The starting design is a 115-residue nanobody (VHH) modelled against a bacterial transcriptional regulator of the Rrf2 family.

Target sequence: MKYPTRLSDAVHIMAFIALNPVERLSSDKIAESIHTNPAYVRQLMSALRKAGLLLSTKGHPRPELARAPRDITLLAAYQALEGSKPLLHQDTHTNPACGVGVNIQLALRDCYDLVQAQAEEAMRRITLQEILDRYAAKLAASQGSLCVQDKHQEQTPDKAPASSPASSPDGSA

Starting nanobody: EVQLVESGGGLVQTGDSLRLSCAASGSDSSFLYLAWFRQAPGKQRELVARVIGEYNIGYADFAKVRFTISRDTAKQTVYLQMSSLRPEDTAVYYCAVFEGWDAYWGQGTQVTVSS

In silico complex, binder last:
């Protein structure tokens, strides 16, 4: 049994777009970030556009999310790529010669439908925004855990009196 | 290379207000994931507020009522307006920017709230 890697790739694409408002964001750059080929990325992006998760623009080199990340569910991404295709599928090449084999296959289908319904319910509760925030939290936890060993422990993040004396720089950007 | 400089921290009293600033340089992107985090002694660094683009704003529960994040895109600066400060808000406050798959952090600015 093979896990659906297309969903992970689609989530990866949308997360990258949300994190990188690069003027020239392209399928080549996205493919590089997830270690895959640009043609595959374009195929996934086409499916996402058809589902209304990416903006539908002709020849536009900069992809953009069509909804806020909090309004993009994992279920919507799954459906955009797989349609009605379930996570679990029966081997239809089994052809039992008797009604017992047919009844077992029907019973198994009922159980797979139950699993599918629970999985879809779980995917509906998970949003792209939650994924982005969890990603940020994991990076912060790594930095927090490593602050003592950071290359700048001798440096002075805690000694930066920047708030008091230098309180004026509007030289932002 | 993205560089971040925080300012505006200091020693204040319970109930006071304080405005933190973070100037970002080294990127001409105006739609970065910008955030404020804080770290109290002995605790993990935790999200305070974030903004993605111009309008996608989120807050931790403790900040939702008392703190406001904003940004000035022209100056590539993000602000944290903190009101009704409490001793439990005492922490080093860090600005963070996410670009590519990396996070870039400032050196932090100390906020100390005395009772």
């Amino acid at each position: 049994m093979k896990y659906p890697t297309r969903l992970s790739d689609a989530v990866h694409i949308m997360a990258f777009i949300a994190l990188n408002p690069v003027e020239r964001l392209s399928s080549d750059k996205i493919a590089e970030s997830i270690h895959t080929n640009p043609a595959y990325v374009r195929q996934l992006m086409s499916a996402l556009r058809k589902a209304g998760l990416l903006l539908s623009t002709k020849g536009h080199p900069r992809p953009e999310l069509a909804r806020a990340p909090r309004d993009i569910t994992l279920l919507a991404a799954y459906q955009a790529l797989e349609g009605s295709k379930p996570l679990l599928h029966q081997d239809t090449h089994t052809n039992p010669a008797c009604g017992v084999g047919v009844n077992i296959q029907l019973a198994l289908r009922d159980c797979y439908d139950l699993v599918q319904a629970q999985a879809e319910e779980a995917m509906r509760r998970i949003t792209l925004q939650e994924i982005l925030d969890r990603y940020a939290a994991k990076l912060a936890a790594s930095q927090g855990s490593l602050c003592v060993q950071d290359k700048h422990q001798e440096q002075t993040p805690d000694k930066a009196p920047a708030s008091s004396p230098a309180s004026s720089p509007d030289g932002s950007a | 290379e993205v560089q971040l400089v925080e300012s505006g921290g200091g020693l204040v009293q319970t109930g006071d207000s304080l405005r933190l600033s973070c100037a970002a340089s080294g990127s001409d992107s105006s739609f970065l994931y910008l955030a404020w985090f804080r770290q109290a002694p002995g605790k993990q660094r935790e999200l305070v507020a974030r903004v993605i683009g111009e309008y996608n704003i989120g807050y931790a529960d403790f900040a939702k009522v008392r703190f406001t994040i904003s940004r000035d895109t022209a100056k590539q600066t993000v602000y944290l307006q903190m009101s009704s400060l409490r001793p439990e808000d005492t922490a080093v406050y860090y600005c963070a920017v996410f670009e590519g798959w990396d996070a870039y952090w400032g050196q932090g600015t100390q906020v100390t709230v005395s009772s």

Numbering runs sequentially along each chain and follows no antibody scheme. The nanobody sits on a mostly helical surface. From CDR3, Trp101 lies against the target's Ala15, Phe16, Leu19, Ser33 and Tyr135, while Phe98 meets target Ala136 and Leu139. Tyr33 of CDR1 and Arg50 of CDR2 engage the target's Asp133 through a hydrogen bond and a salt bridge, respectively. Framework residues Phe37, Arg45 and Trp105 gather around target Ala140. All structures, gains, losses and unchanged outcomes described here are computed estimates rather than measurements.

## Tyrosine at position 101

The starting design is the first template, and this variant carries tyrosine in place of Trp101, whose contacts include the target's Phe16, Leu19 and Tyr135. The result is a predicted loss. No reliable binding arrangement emerges, suggesting that a smaller, more polar aromatic ring cannot stand in for the indole.

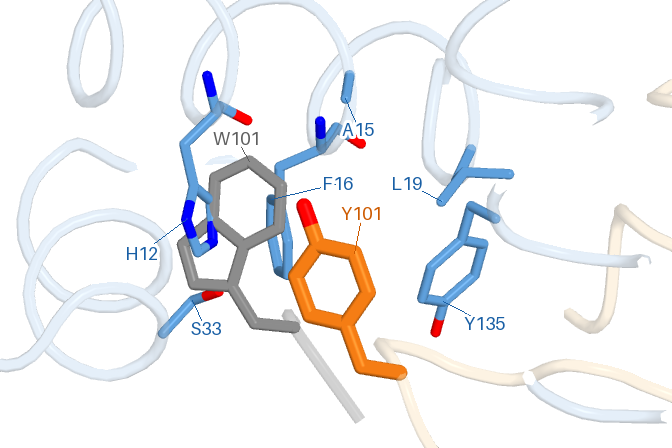
Tyrosine (orange) in place of Trp101 (gray), with target residues in blue, including Phe16, Leu19 and Tyr135. The close-ups each come from a single predicted structure, whose polar contacts are dashed; only those that persist from model to model count as bonds in the text.

## Leucine at position 99

Leucine is put in place of Glu99, a CDR3 residue that only grazes the target's Asn20. A large predicted gain follows, and the variant becomes the template. Leu99 rests against target Pro21 and Arg24, where the proline ring and the hydrocarbon stretch of arginine probably suit a nonpolar neighbour better than a carboxylate.

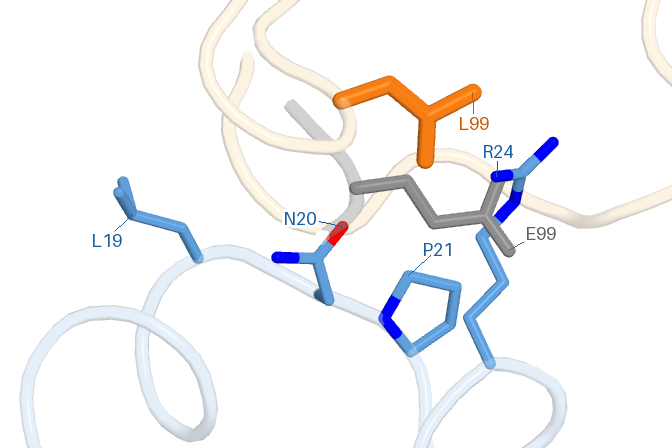
Leucine in place of Glu99, with target Asn20, Pro21 and Arg24.

## Aspartate at position 100

This variant has aspartate in place of Gly100, whose backbone hydrogen-bonds from CDR3 to the target's Asn20. The prediction is essentially unchanged, so glycine stays. Asp100 keeps that bond and adds salt bridges to target Arg24 and Lys29, while nanobody Ser29 reaches target Glu23. The cost of stripping water from the charges may offset their attraction.

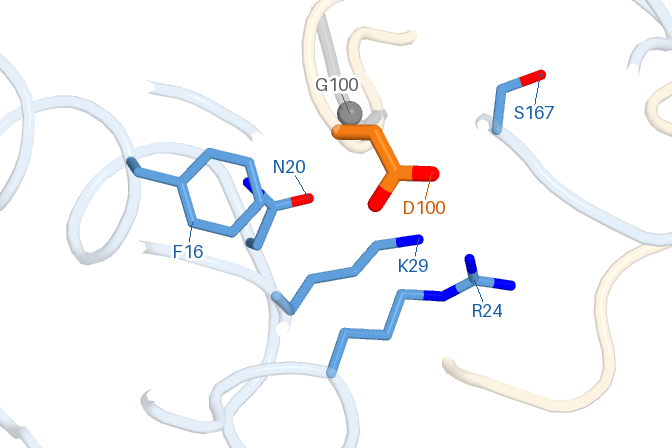
Aspartate in place of Gly100, with target Asn20, Arg24 and Lys29.

## Positions 30, 56 and 100

Three mutations arrive together: isoleucine in place of Ser30 in CDR1, methionine in place of Asn56 in CDR2, and histidine in place of Gly100. Ser30 brushes target Pro21, Asn56 hydrogen-bonds to target Gln129, and the Gly100 backbone bonds to target Asn20. The combination brings a large predicted loss and is dropped. The nanobody can no longer be placed with confidence, and no single mutation can be blamed.

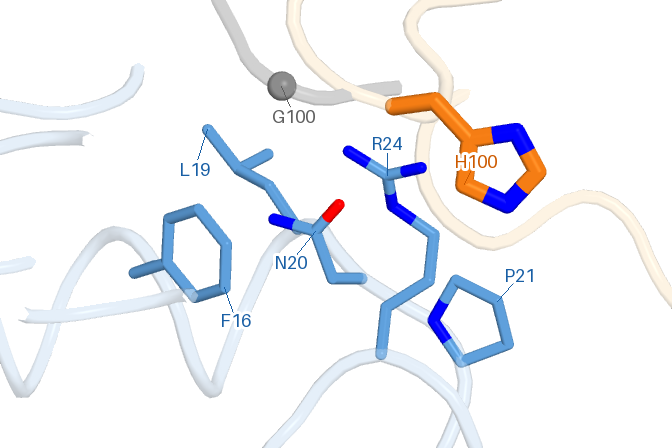
Histidine in place of Gly100, with target Phe16, Leu19 and Asn20.

## Valine at position 33

Valine is introduced in place of Tyr33, which in this template leans on the target's Leu19. The predicted loss is large, and tyrosine is retained. There is no dependable complex to inspect, but a short, branched side chain plausibly lacks the ring's reach.

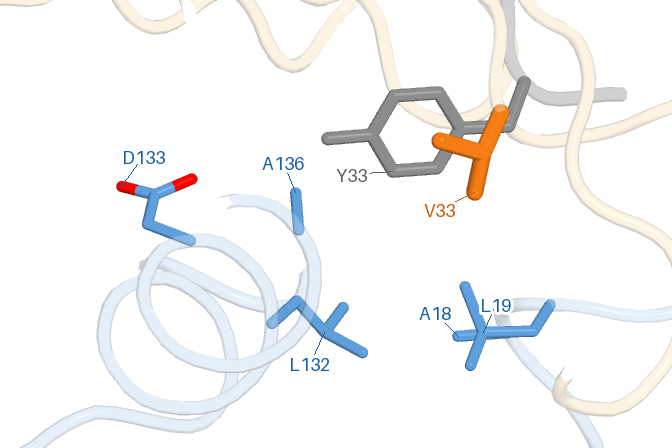
Valine in place of Tyr33, with target Leu19, Leu132 and Asp133.

## Glutamine at position 101

Here glutamine stands in place of Trp101, which covers the target patch around Phe16 and Tyr135 and also hydrogen-bonds to the backbone of target Ser33. This gives a large predicted loss, leaving the template as it is. The binding arrangement becomes uncertain. Glutamine can donate a hydrogen bond as the indole does, so the missing feature is probably broad nonpolar surface.

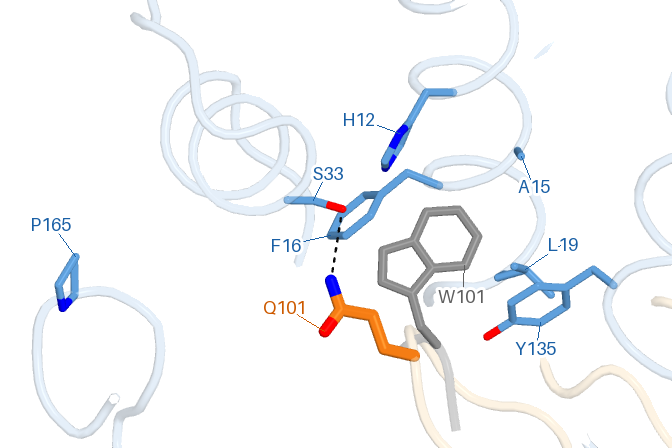
Glutamine in place of Trp101, with target Phe16, Ser33 and Tyr135.

## Methionine at position 52

In CDR2, methionine is put in place of Ile52, which scarcely reaches the target's Ala18, Gln129 and Leu132. The mutation yields a predicted gain and joins Leu99 in the template. Met52 settles against Leu132, probably because its longer, flexible chain closes a gap. Nearby, nanobody Tyr33 and Arg50 gain packing against target Ala136 and Asp133, respectively, and Gly100 forms a main-chain hydrogen bond with target Leu19, although Trp101 stops packing against target Ser33.

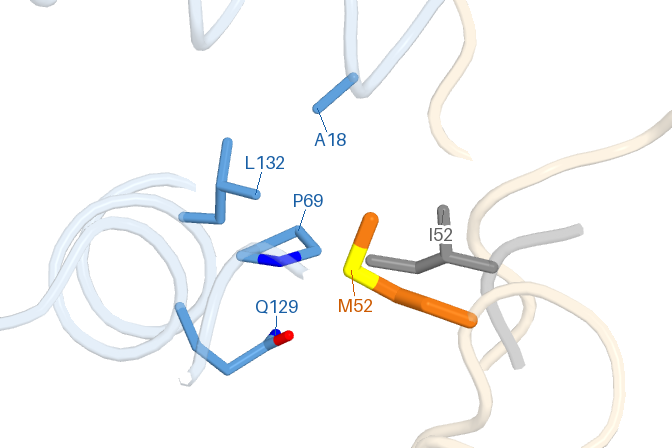
Methionine in place of Ile52, with target Ala18, Pro69, Gln129 and Leu132.

## Aspartate at position 100 with Met52 present

Aspartate again appears in place of Gly100, whose backbone now bonds to both Leu19 and Asn20 of the target. Neither a gain nor a loss is predicted, and glycine remains. Asp100 touches target Phe16 and pairs with target Arg24, and nanobody Leu99 meets target Asn20, but the bond to Leu19 disappears. These changes may roughly cancel.

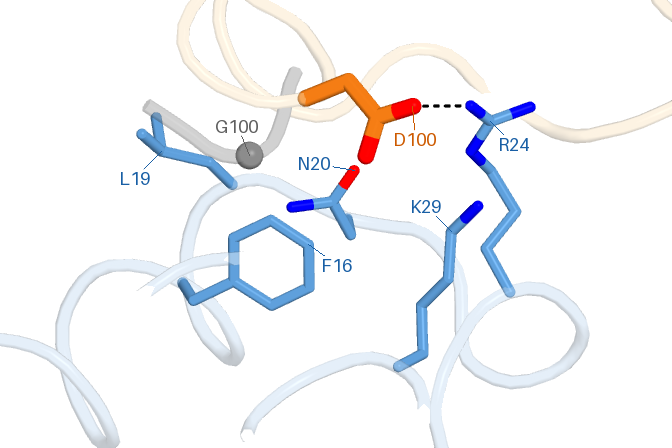
Aspartate in place of Gly100, with target Phe16, Leu19, Asn20 and Arg24.

## Positions 28, 32 and 56

This variant combines isoleucine in place of Asp28 and proline in place of Leu32, both in CDR1, with aspartate in place of Asn56. Asp28 lies near the like-charged target Glu23, Leu32 contacts target Leu19 and Asn20, and Asn56 hydrogen-bonds to target Arg70 and Gln129. Together they produce a predicted gain, and all three enter the template.

The nanobody shifts, with Asp56 forming a salt bridge to Arg70, Pro32 staying against Leu19, and Ile28 making no lasting contact. Nanobody Tyr33 and Met52 gain packing against target Leu132 and Gln129, respectively, while framework Arg45 leaves target Gln143. Charge pairing, relieved repulsion and a stiffer loop could each contribute, but their effects cannot be separated.

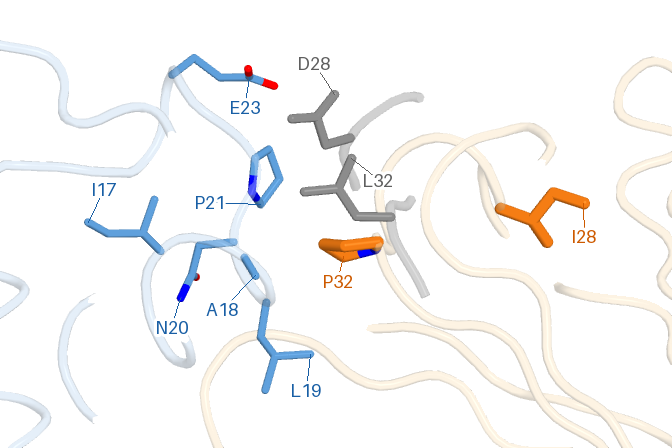
Proline in place of Leu32 and isoleucine in place of Asp28, with target Leu19, Asn20 and Glu23.

## Positions 52, 56 and 101

The mutations are glycine in place of Met52, glutamate in place of Asp56 and histidine in place of Trp101. Met52 touches the target's Ala18, Pro69, Gln129 and Leu132, Asp56 pairs with target Arg70, and Trp101 covers target Ala15, Phe16, Leu19 and Tyr135. A large predicted loss rules the variant out. In the shifted complex, Glu56 preserves the salt bridge, but Gly52 has no stable partner and His101 offers only a hydrogen bond to target Ser33. Reduced nonpolar packing is a likely cause, though no mutation is isolated.

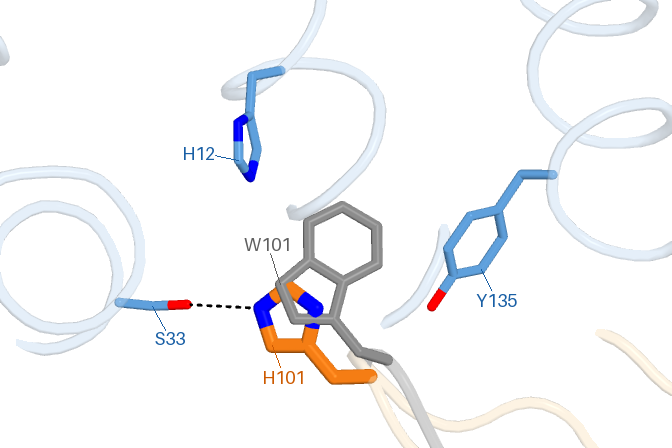
Histidine in place of Trp101, with target His12, Ser33 and Tyr135 and the template overlaid on the new pose.

## Leucine at position 101

Leucine alone is put in place of Trp101, the ring spanning target Ala15, Phe16, Leu19 and Tyr135. A loss is predicted, so tryptophan stays. The nanobody moves, and Leu101 merely skims the target's Ser33, Tyr135 and Leu139. Hydrophobicity without the indole's size and flat shape appears insufficient.

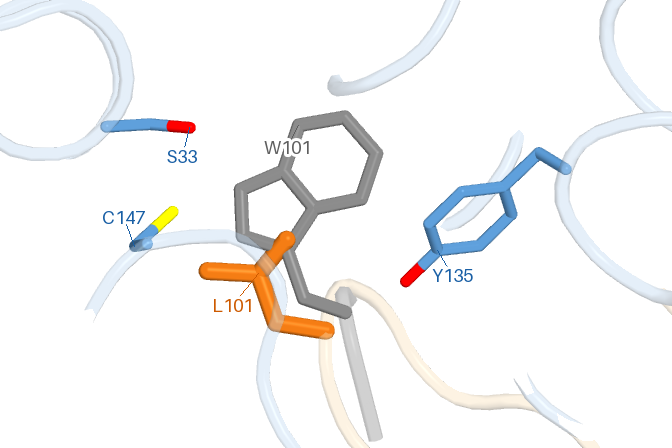
Leucine in place of Trp101, with target Ser33 and Tyr135 and the template overlaid on the new pose.

## Alanine at position 33

Alanine stands in place of Tyr33, which now contacts the target's Leu19, Leu132 and Ala136 and hydrogen-bonds to its Asp133. The variant shows a predicted loss and is set aside. In an altered pose, Ala33 hardly reaches Leu19, and nanobody Met52 loses target Ala18. As with valine, the side chain seems too short to bridge these target residues.

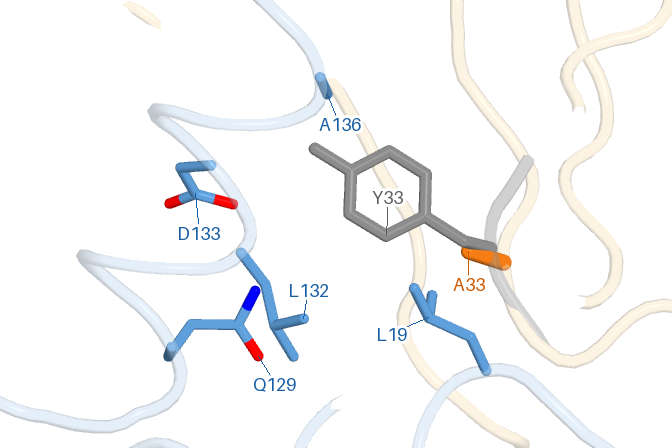
Alanine in place of Tyr33, with target Leu19, Leu132, Asp133 and Ala136.

## Positions 52, 98 and 101

This variant carries leucine in place of Met52, serine in place of Phe98 and leucine in place of Trp101. The original residues cover the target around Leu132, Leu139 and Phe16, respectively. The outcome is a large predicted loss, and none is kept. The nanobody repositions, leaving Leu52 with only target Pro69 and Ser98 without a steady contact, although Leu101 meets target His12, Phe16 and Tyr135. Since the loss exceeds that of Leu101 alone, one or both of the other mutations probably add to it.

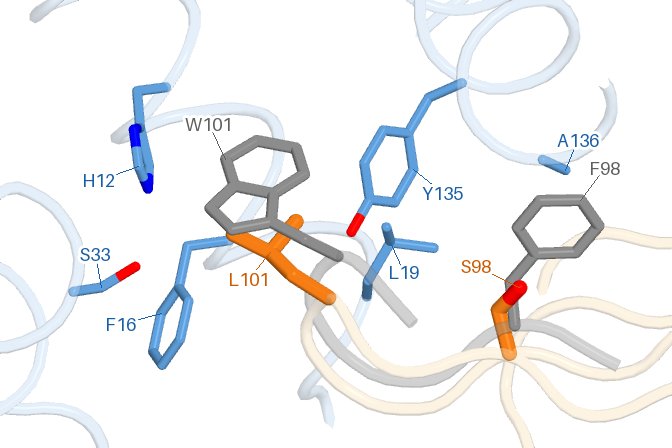
Leucine in place of Trp101 and serine in place of Phe98, with target His12, Phe16, Tyr135 and Ala136 and the template overlaid on the new pose.

## Aspartate at position 54

Aspartate is put in place of Glu54, a CDR2 residue with no persistent target contact. The prediction stays about level, and the template keeps glutamate. Although the pose shifts, Asp54 also finds no partner, consistent with a conservative change outside the interface.

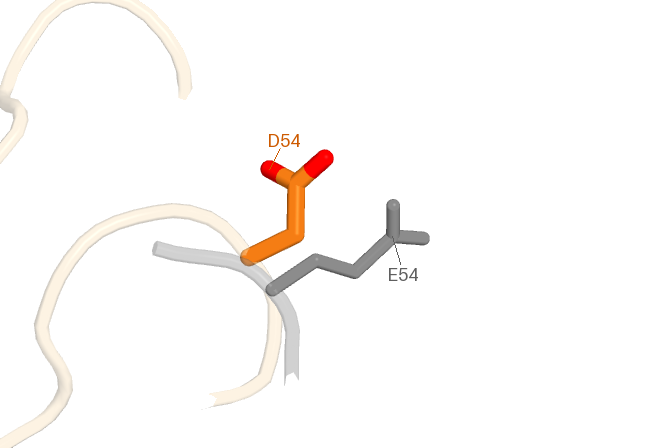
Aspartate in place of Glu54, with no target residue close enough to be drawn.

## Valine at position 50

Valine is introduced in place of Arg50, which lies along the target's Gln129 and Asp133 and forms a salt bridge with the latter. This causes a large predicted loss. Val50 makes only glancing contact with either, and the nanobody shifts. New packing elsewhere, including framework Leu47 against Asp133, apparently cannot replace arginine's length and charge.

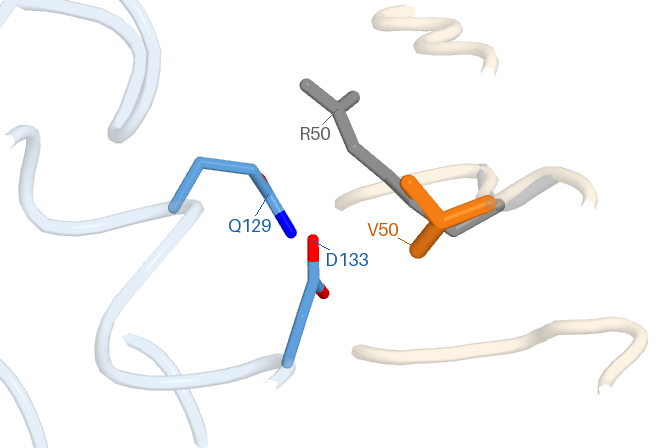
Valine in place of Arg50, with target Gln129 and Asp133 and the template overlaid on the new pose.

The best design overall carries Ile28, Pro32, Met52, Asp56 and Leu99. It shows a large predicted gain over the start and has a confidently modelled interface.

Final nanobody: EVQLVESGGGLVQTGDSLRLSCAASGSISSFPYLAWFRQAPGKQRELVARVMGEYDIGYADFAKVRFTISRDTAKQTVYLQMSSLRPEDTAVYYCAVFLGWDAYWGQGTQVTVSS

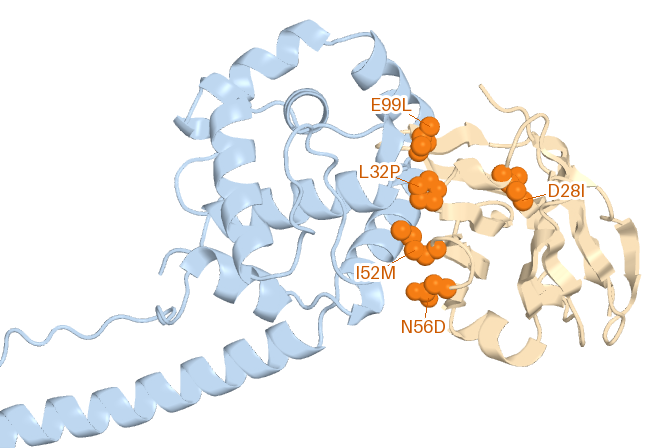
The final complex, with the target in pale blue, the nanobody in pale orange and the side chains that differ from the start as orange spheres.

Against this target, the predictions favor a binder with broad nonpolar contacts flanked by specific charge pairs. Tryptophan at 101 covers the target's Ala15, Phe16, Leu19 and Tyr135, and tyrosine at 33 links target Leu19 to the helix bearing Leu132 and Asp133. Nonpolar side chains with sufficient reach are favored at 99, where leucine meets target Pro21, and at 52, where methionine meets target Leu132. Arginine at 50 supplies a long, positive partner for target Asp133. Aspartate at 56, facing target Arg70, and phenylalanine at 98, against target Ala136 and Leu139, fit this picture, although both are tested only in combination.

The predictions disfavor smaller side chains at 33, 50 and 101, even hydrophobic ones. They also give no reason to replace Gly100, where the added salt bridges of aspartate bring no predicted gain.